# Reading the Interface Between a Minibinder and a Putative Esterase

The target is a putative esterase, and the sequence shown may be just one domain of it. The binding site is a patch of helical surface with its adjoining loops, met by a minibinder of 77 residues.

Target sequence: MRKVLTAAAAVALFTTAIASTAGTAVAAPRADAGPPSSNAAGTASSPIKTNERNGSFDLQSHRGGRGEWTEESLAAFANSLKLGVSTLELDTHLTEEGKVIVWHDDTIQANKCVDTSPATPGDAEFPYVGDRVADLSLAQIKTLDCGFKQLPGYPEQDVIEGNRIAELKDVFQLVRDYGAKKVRFNVETKVEDGQAGGEGSVALTKAVVTEIYMAGMSGRTTVQSFDWSTLNYTKKIAPQLPTVALSSGDAWLQVGRPGAAPELGGIDIDDYDGSLAKAARAQGYDVISPAFASVTPKMIAEAHEFGLPVIPWTVNTTADMARLIDLGVDGIITDYPTRLRTLMNGRGLKLPQAYGKL

Starting binder: MGFELQIDKDDEDENDWAISIVEKMIDEMDDDADDEDIAYLSLVSRNIYRKLNPRSKRRLVRLVRRRRPDILRKVLE

A model of the two together, with the target as the first chain:
């Protein structure tokens, strides 16, 4: 299935166990890329300058570093801050009553969570494992133990025992509690499979933008998506937020296949010569984040000609990290932020700042 | 501390959504909110006020007067 983004990135790699120590933190290049606070209508976020890096390589911990800690947990995000990363990368869904939670899948996955007790006595909807997030309240979701075992395929993952699914606002508050003023957020709108461009896309985008604004994080947050209609809607309602076009390769882009794609916000990639970079430039997106196996020298050259950073996902082996750095990518989204930080240190790249709780 | 929201003044749902941001910020503000939090609430409320249609402007003023009269002057600036 084309949604095997996780399989292409994570499973094939069988990562080398690399233990490393965090070095000196380095400021992320676009941590404050948000537009001026006043009426800067349509102020395009300047992309991170390509090939002119001031030691600002974007180290992004994927779901907080799911190869090292229970994914999307507050502890994983805290450990990322202690390690020192440029960006916390995370996924969002809406609960039934419209709360924004940090969670990747459309449903509660049995290999990630276990039922405990109903949220209220006699809840006819219990048990909750296997249910769509959209059909559960926050109160029901908070009963799930999402730290009960190590995820298969991640033998280095430290289990965060008793983990509860967090709200997006909790991650923003955690970063404030750490005084981590240079850390950025890359927030994914996870529209349910098959629903791209629908009512759910609008609802999720409005809710995510609301949380970013309520937390005062608009100057430090990018919105990423495989549903490009959410990027288009972000640009409409919150033009100061930079947008990141996720891509899963030529088959996902439908290169060579006539017709508009709802995942691409209604464009046909072939109107842009099958090029992710040309499509992103034409749509006014600020970053491209292709699956790492689809990155080519041509893609990077084209993106950089347009001033678009290239930040591939999910890059988990040191060999692939090194290859992509040598190709000239501008950052990496990884399940193993310690491995990437160690490689960056060995390469003499400036390291993102580490933080302790205040 | 930047804030920029775009709404269609003729779309009542978008006006309602913009007001709801201010209301949620007020609802979630702790008793020990510091001057930075209050300044940010003022900034957001003022920028939203300027974007609203006339009826929604009156609704926001009533909300602020009732719940946070201390920022009302800054909202109207």
């Amino acid at each position: 299935m084309r949604k095997v983004l996780t399989a292409a990135a994570a499973v094939a790699l069988f990562t080398t166990a690399i233990a490393s120590t965090a070095g000196t933190a380095v400021a992320a290049p676009r941590a404050d890329a948000g537009p001026p606070s006043s009426n800067a209508a349509g102020t395009a976020s300047s992309p991170i300058k390509t090939n002119e890096r001031n030691g600002s390589f974007d180290l992004q911990s994927h779901r907080g570093g799911r190869g090292e800690w229970t994914e999307e947990s507050l502890a994983a995000f805290a450990n990322s801050l202690k390690l020192g990363v440029s960006t916390l990368e995370l996924d969002t869904h809406l609960t039934e009553e419209g709360k924004v939670i940090v969670w990747h899948d459309d449903t509660i996955q049995a290999n990630k969570c276990v039922d405990t007790s109903p949220a209220t006595p006699g809840d006819a909807e219990f048990p909750y494992v296997g249910d769509r997030v959209a059909d559960l309240s926050l109160a029901q979701i908070k009963t799930l133990d999402c730290g009960f075992k190590q995820l298969p395929g991640y033998p280095e993952q430290d289990v965060i025992e008793g983990n509860r699914i967090a709200e997006l606002k909790d991650v923003f508050q955690l970063v404030r509690d750490y005084g981590a003023k240079k850390v950025r957020f890359n927030v994914e709108t996870k529209v349910e499979d098959g629903q791209a461009g629908g009512e759910g896309s609008v609802a999720l985008t409005k809710a995510v933008v609301t949380e970013i604004y309520m937390a005062g994080m608009s100057g430090r947050t990018t919105v990423q998506s495989f549903d490009w209609s959410t990027l288009n809607y972000t640009k409409k309602i919150a033009p100061q937020l930079p947008t990141v076009a996720l891509s899963s390769g030529d088959a996902w882009l439908q290169v060579g296949r006539p017709g508009a794609a709802p995942e691409l916000g209604g464009i046909d990639i072939d109107d842009y010569d099958g090029s992710l970079a040309k499509a992103a430039r034409a749509q006014g997106y600020d970053v491209i984040s292709p699956a790492f196996a689809s990155v080519t020298p041509k893609m990077i050259a084209e993106a950089h000609e347009f001033g678009l950073p290239v930040i591939p996902w999910t890059v988990n082996t040191t060999a692939d990290m090194a290859r992509l750095i040598d190709l000239g990518v501008d950052g990496i989204i990884t399940d193993y932020p310690t491995r990437l930080r160690t490689l960056m240190n060995g390469r003499g790249l400036k390291l993102p700042q580490a933080y302790g709780k205040l | 501390m930047g804030f920029e929201l775009q709404i269609d003044k003729d779309d009542e749902d978008e006006n309602d959504w913009a007001i709801s941001i201010v209301e949620k910020m007020i609802d979630e503000m702790d008793d020990d909110a510091d001057d930075e939090d209050i300044a940010y609430l003022s900034l957001v409320s003022r920028n939203i006020y300027r974007k609203l249609n006339p009826r929604s402007k009156r609704r926001l003023v009533r909300l602020v007067r009732r719940r946070r009269p201390d920022i009302l002057r800054k909202v109207l600036e």

All structures and outcomes here come from computation, and none is measured in an experiment. Every substitution is in the binder, and each variant is compared with the reference, the best design up to that point.

## The N-terminal loop and first helix

Q: Binder Gln6 makes a backbone-to-backbone hydrogen bond with target Ile237 and rests against it and Pro239, while binder Glu14 forms a salt bridge with target Lys236. Is glutamine 6 to methionine, together with glutamate 14 to arginine, harmful or helpful?

A: Very harmful, by prediction, and no reliable binding pose emerges. Arginine may repel the lysine that glutamate attracts, but this variant cannot separate the two substitutions.

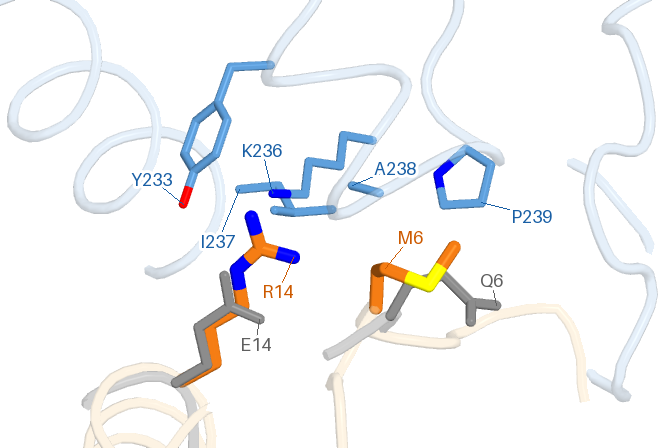
Glutamine 6 to methionine and glutamate 14 to arginine, laid onto the earlier pose near target Lys236, Ile237 and Pro239, with old side chains gray, new ones orange and target residues blue. Dashes in these pictures mark polar contacts in a single prediction; the text follows the consensus of the predictions, so the two can differ.

Q: Binder Glu4 hydrogen-bonds through its backbone to target Tyr213 and Gln240 and lies against Pro239 and Gln240. Binder Lys24 leans on target Met214. Does a variant with glutamate 4 to asparagine and lysine 24 to proline lose affinity?

A: Yes, predicted affinity is lost. The pose moves, Asn4 drops the bond to Gln240, and binder Glu28 loses its salt bridge with target Lys169. Pro24 still touches Met214. Proline may distort the helix, though either substitution could be responsible.

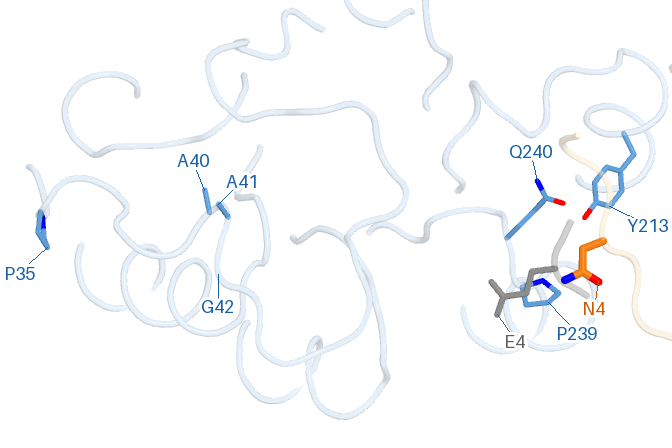
Glutamate 4 to asparagine, with target Tyr213, Pro239 and Gln240.

Q: Besides pairing with target Lys169, binder Glu28 touches target Met214. If we change glutamate 28 to leucine, do we lose affinity?

A: Yes, modelled affinity falls. Leucine keeps the methionine contact but cannot form a salt bridge, so the charge pair is probably what is missed.

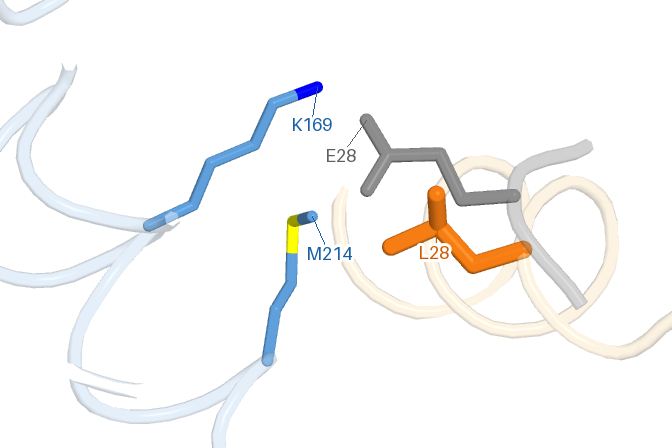
Glutamate 28 to leucine, with target Lys169 and Met214.

Q: Binder Glu4 still has its backbone bonds to target Tyr213 and Gln240. Is binding preserved with glutamate 4 to aspartate?

A: Preserved and improved, in the prediction, so this variant becomes the reference. In a shifted pose, Asp4 keeps the Tyr213 bond and the packing against target Pro239 and Gln240, but gives up the Gln240 bond. Asn4 shows the same contacts, so they do not explain the gain. A shorter acid may simply fit this loop better.

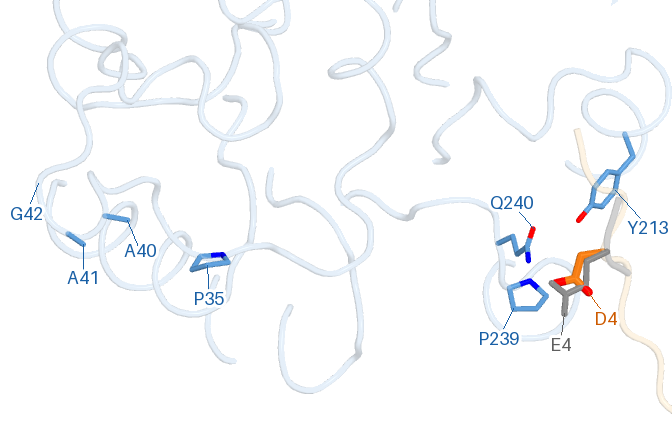
Glutamate 4 to aspartate, with target Tyr213, Pro239 and Gln240.

## Around target Tyr213 and Thr210

Q: Binder Tyr40, in the second helix, hydrogen-bonds to the backbone of target Tyr213 and nestles against that residue and Gly216. True or false: tyrosine 40 to glutamate strengthens binding.

A: False; predicted binding gets far weaker, and the binder has no dependable placement. Glutamate offers neither a broad ring nor a hydrogen-bond donor, and its charge may be costly to bury.

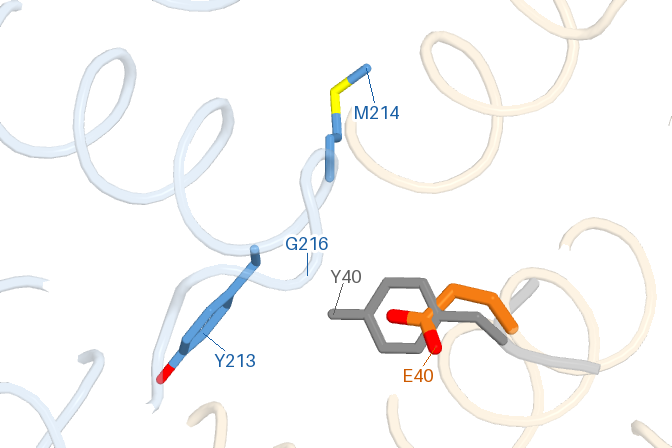
Tyrosine 40 to glutamate, with target Tyr213, Met214 and Gly216.

Q: Binder Phe3 rests on target Tyr213. Is phenylalanine 3 to tryptophan harmful or helpful to the complex?

A: Harmful, the model predicts. Trp3 still meets Tyr213, but neighbouring binder Asp4 loses its backbone bond to that tyrosine. The larger ring may push the loop out of position.

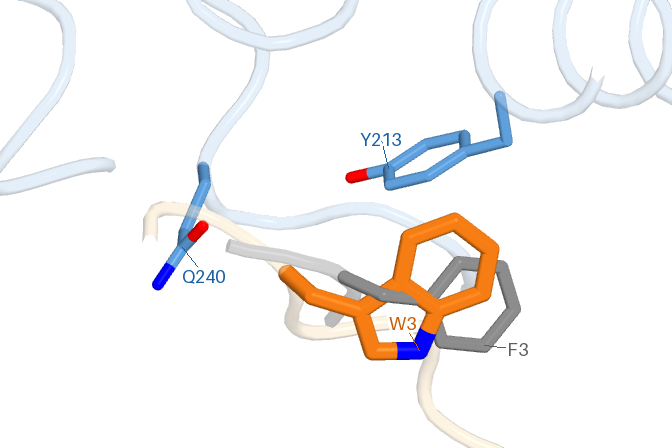
Phenylalanine 3 to tryptophan, with target Tyr213 and Gln240.

Q: Binder Ile21, in the first helix, sits against target Thr210. Does the isoleucine 21 to alanine variant lose affinity?

A: Yes, a great deal of predicted affinity is lost, and no trustworthy pose remains. A lone methyl group probably leaves a gap where isoleucine fills the space against the threonine.

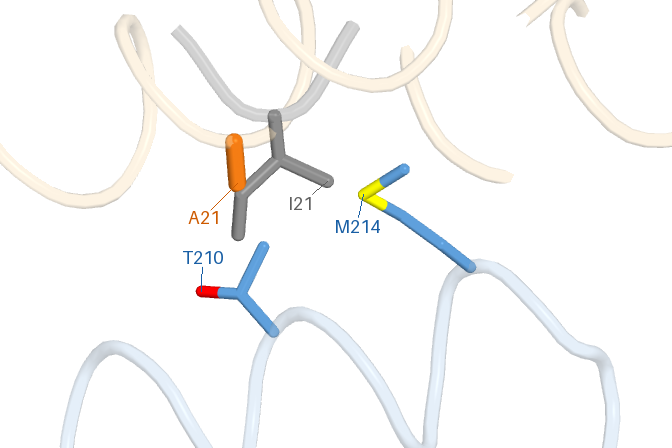
Isoleucine 21 to alanine, with target Thr210 and Met214.

Q: Binder Met1 has no lasting contact with the target, and binder Lys24 lies along target Met214. If we change methionine 1 to valine and lysine 24 to tyrosine, do we lose affinity?

A: Yes, computed affinity falls sharply. Yet Val1 reaches target Gly216, and Tyr24 touches target Thr210, Glu211 and Met214, hydrogen-bonding to Glu211. Binder Asp4 also gains a backbone bond to target Gln240. These contacts do not account for the loss, and neither substitution can be singled out. More contacts need not make a better design.

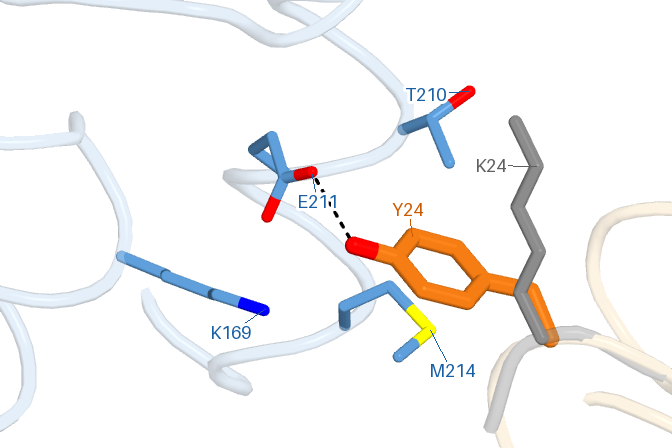
Lysine 24 to tyrosine, with target Thr210, Glu211 and Met214.

Q: Binder Trp17 packs against target Lys206 and Ile237 and hydrogen-bonds to Thr210, while binder Glu28 pairs with target Lys169. Is binding preserved with tryptophan 17 to tyrosine and glutamate 28 to asparagine?

A: No, predicted binding is greatly reduced, with no convincing pose. Tyrosine has a smaller ring and a differently placed donor, and asparagine lacks the negative charge. Both could matter, and their shares are unknown.

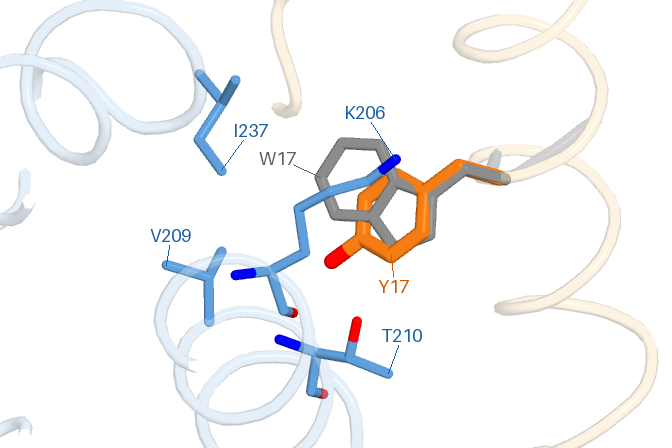
Tryptophan 17 to tyrosine, laid onto the earlier pose, with target Lys206, Val209, Thr210 and Ile237.

## The rim near target Lys236, the loop and the helices

Q: Binder Glu14 forms a salt bridge with target Lys236. True or false: glutamate 14 to leucine strengthens binding.

A: True, predicted binding improves, and this variant is the new reference, with Asp4 carried along. The pose adjusts and Leu14 settles against target Ile237. Nonpolar packing here seems to be worth more than the charge pair, perhaps because water competes for that pair. The same substitution is harmful at position 28, so each salt bridge needs judging in its own setting.

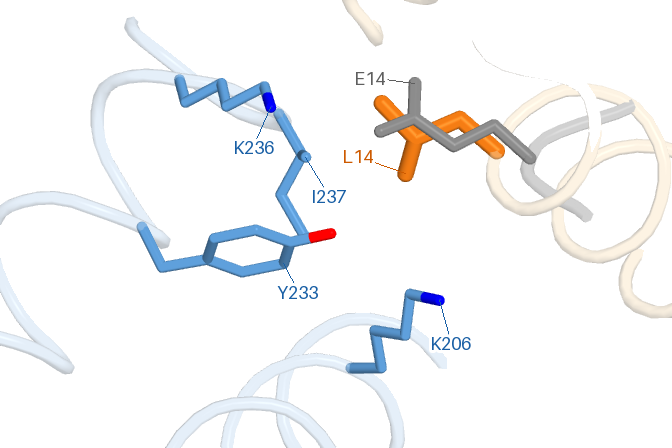
Glutamate 14 to leucine, with target Lys236 and Ile237.

Q: Binder Tyr40 bonds to the backbone of target Tyr213 and touches Gly216. Is tyrosine 40 to phenylalanine harmful or helpful?

A: Predicted to be harmful. Phe40 contacts target Met214 and Gly216 but cannot make the hydrogen bond, and binder Glu28 slips off Met214. Since the loss is milder than with glutamate, both ring and hydroxyl appear to contribute.

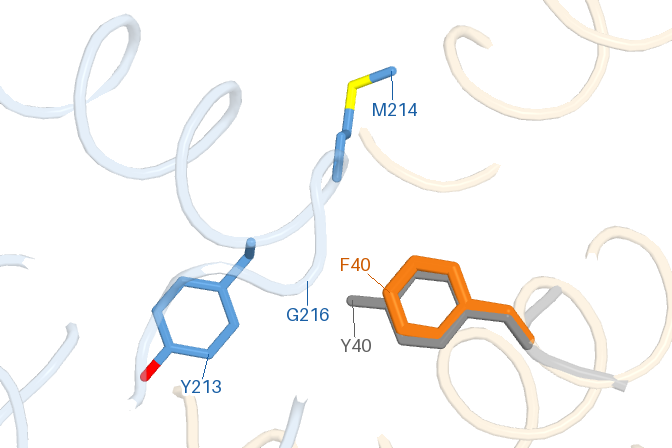
Tyrosine 40 to phenylalanine, with target Tyr213, Met214 and Gly216.

Q: Binder Met1 now only grazes target Ser218. Does the methionine 1 to histidine variant lose affinity?

A: No, predicted affinity is about the same, and the reference keeps methionine. His1 finds no stable partner, though binder Asp4 picks up contact with target Gln240. This end of the chain probably contributes little.

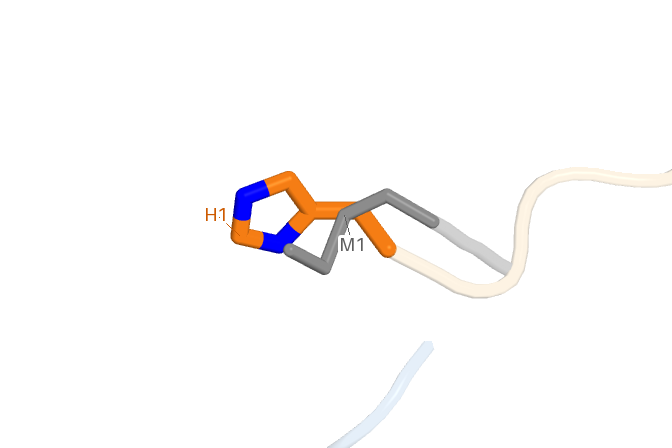
Methionine 1 to histidine, with no target residue close enough to be drawn.

Q: Binder Gln6 shares a backbone hydrogen bond with target Ile237 and touches Pro239. If we change glutamine 6 to methionine on its own, do we lose affinity?

A: No, modelled affinity is essentially kept, and the reference retains glutamine. Met6 preserves the bond and packs against both residues, while binder Asp4 gains a backbone bond to target Gln240. A main-chain bond can plausibly tolerate either side chain. This casts suspicion on Arg14 in the first variant, although the background differs.

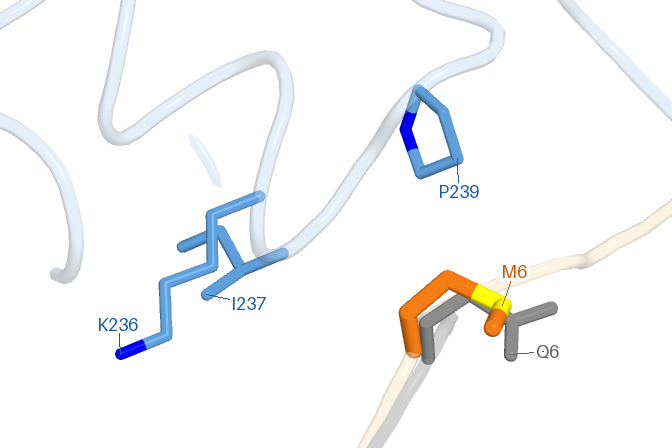
Glutamine 6 to methionine, with the old binder laid onto the new pose, beside target Lys236, Ile237 and Pro239.

Q: Binder Leu14 lies against target Ile237. Is binding preserved in the leucine 14 to arginine variant?

A: No, predicted binding is much reduced. Arg14 touches Ile237 and target Lys236, bringing two positive charges together, and binder Glu28 ends up near the like-charged target Glu211. Repulsion is the likely cause, which fits leucine and glutamate both faring better here.

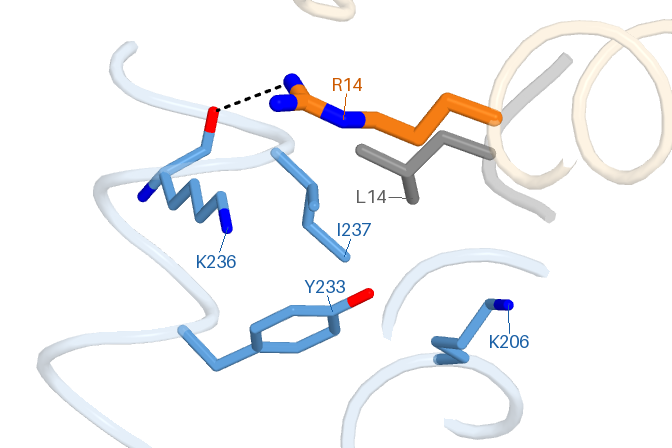
Leucine 14 to arginine, with target Lys236 and Ile237.

Q: Binder Gly2 makes backbone hydrogen bonds to target Ser218 and Gln240, while binder Leu43, in the second helix, has no persistent target contact. True or false: glycine 2 to alanine with leucine 43 to phenylalanine strengthens binding.

A: True, computed binding improves, and both substitutions join the reference. The pose shifts and binder Asp4 gains packing against Gln240, yet neither new residue touches the target consistently. The effect may be indirect, through the binder's own shape, and cannot be credited to either substitution alone.

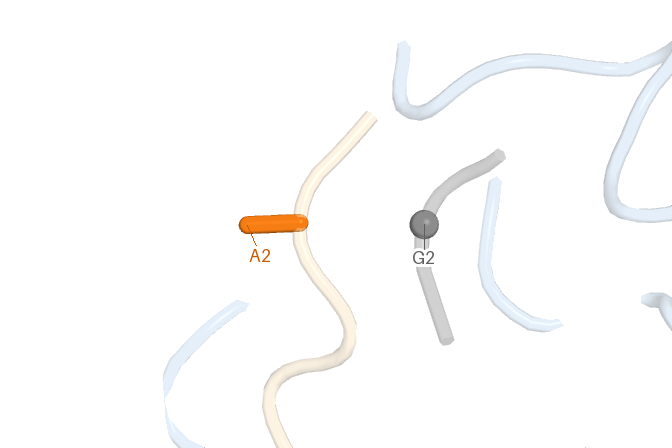
Glycine 2 to alanine, with the old binder laid onto the new pose and no target residue near enough to be drawn.

Q: Binder Ile21 still rests on target Thr210. Is isoleucine 21 to leucine harmful or helpful?

A: Harmful to predicted binding, so isoleucine stays. Leu21 also touches Thr210, and the contacts reveal no difference. Given the larger loss with alanine, this spot may need both bulk and isoleucine's particular branching.

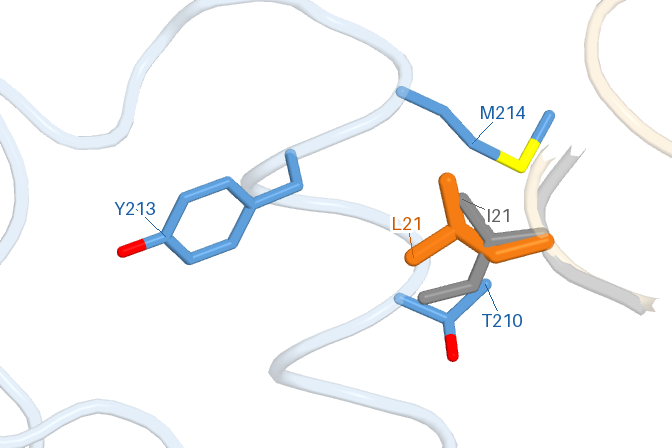
Isoleucine 21 to leucine, with target Thr210, Tyr213 and Met214.

## The whole interface

The best design carries glycine 2 to alanine, glutamate 4 to aspartate, glutamate 14 to leucine and leucine 43 to phenylalanine. It is predicted to bind far better than the starting binder, with a confidently modelled interface.

Final binder: MAFDLQIDKDDEDLNDWAISIVEKMIDEMDDDADDEDIAYLSFVSRNIYRKLNPRSKRRLVRLVRRRRPDILRKVLE

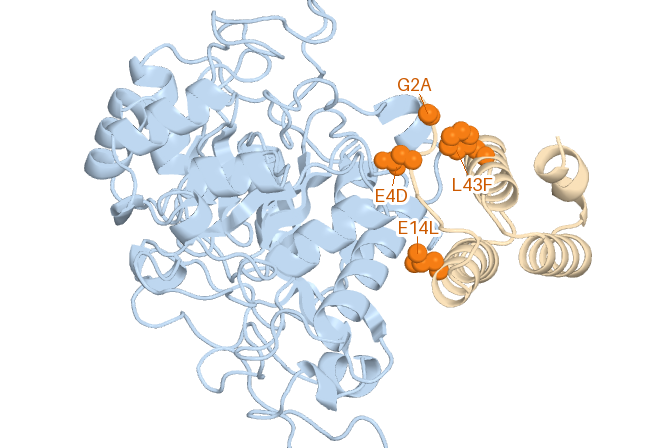
The whole final complex, with the target pale blue, the binder pale orange and side chains that differ from the start as orange spheres.

The predictions favor a binder that surrounds target Tyr213. Binder Phe3 and Leu5 pack against it, the short acid Asp4 hydrogen-bonds to it, and Tyr40 supplies a ring and a hydroxyl to reach its backbone. Position 6 holds target Ile237 through the main chain and accepts glutamine or methionine.

Along the first helix, they favor nonpolar Leu14 against target Ile237, Ile21 against target Thr210, and acidic Glu28 opposite target Lys169. Binder Trp17 spans target Lys206, Val209, Thr210 and Ile237, and binder Lys24 and Met25 cover target Met214, though none of these three is tested alone. Ala2 and Phe43 are supported only as a pair.

The predictions argue against a positive charge at position 14, a bulkier ring at 3, a smaller or differently branched side chain at 21, loss of the acid at 28, and loss of the hydroxyl or ring at 40.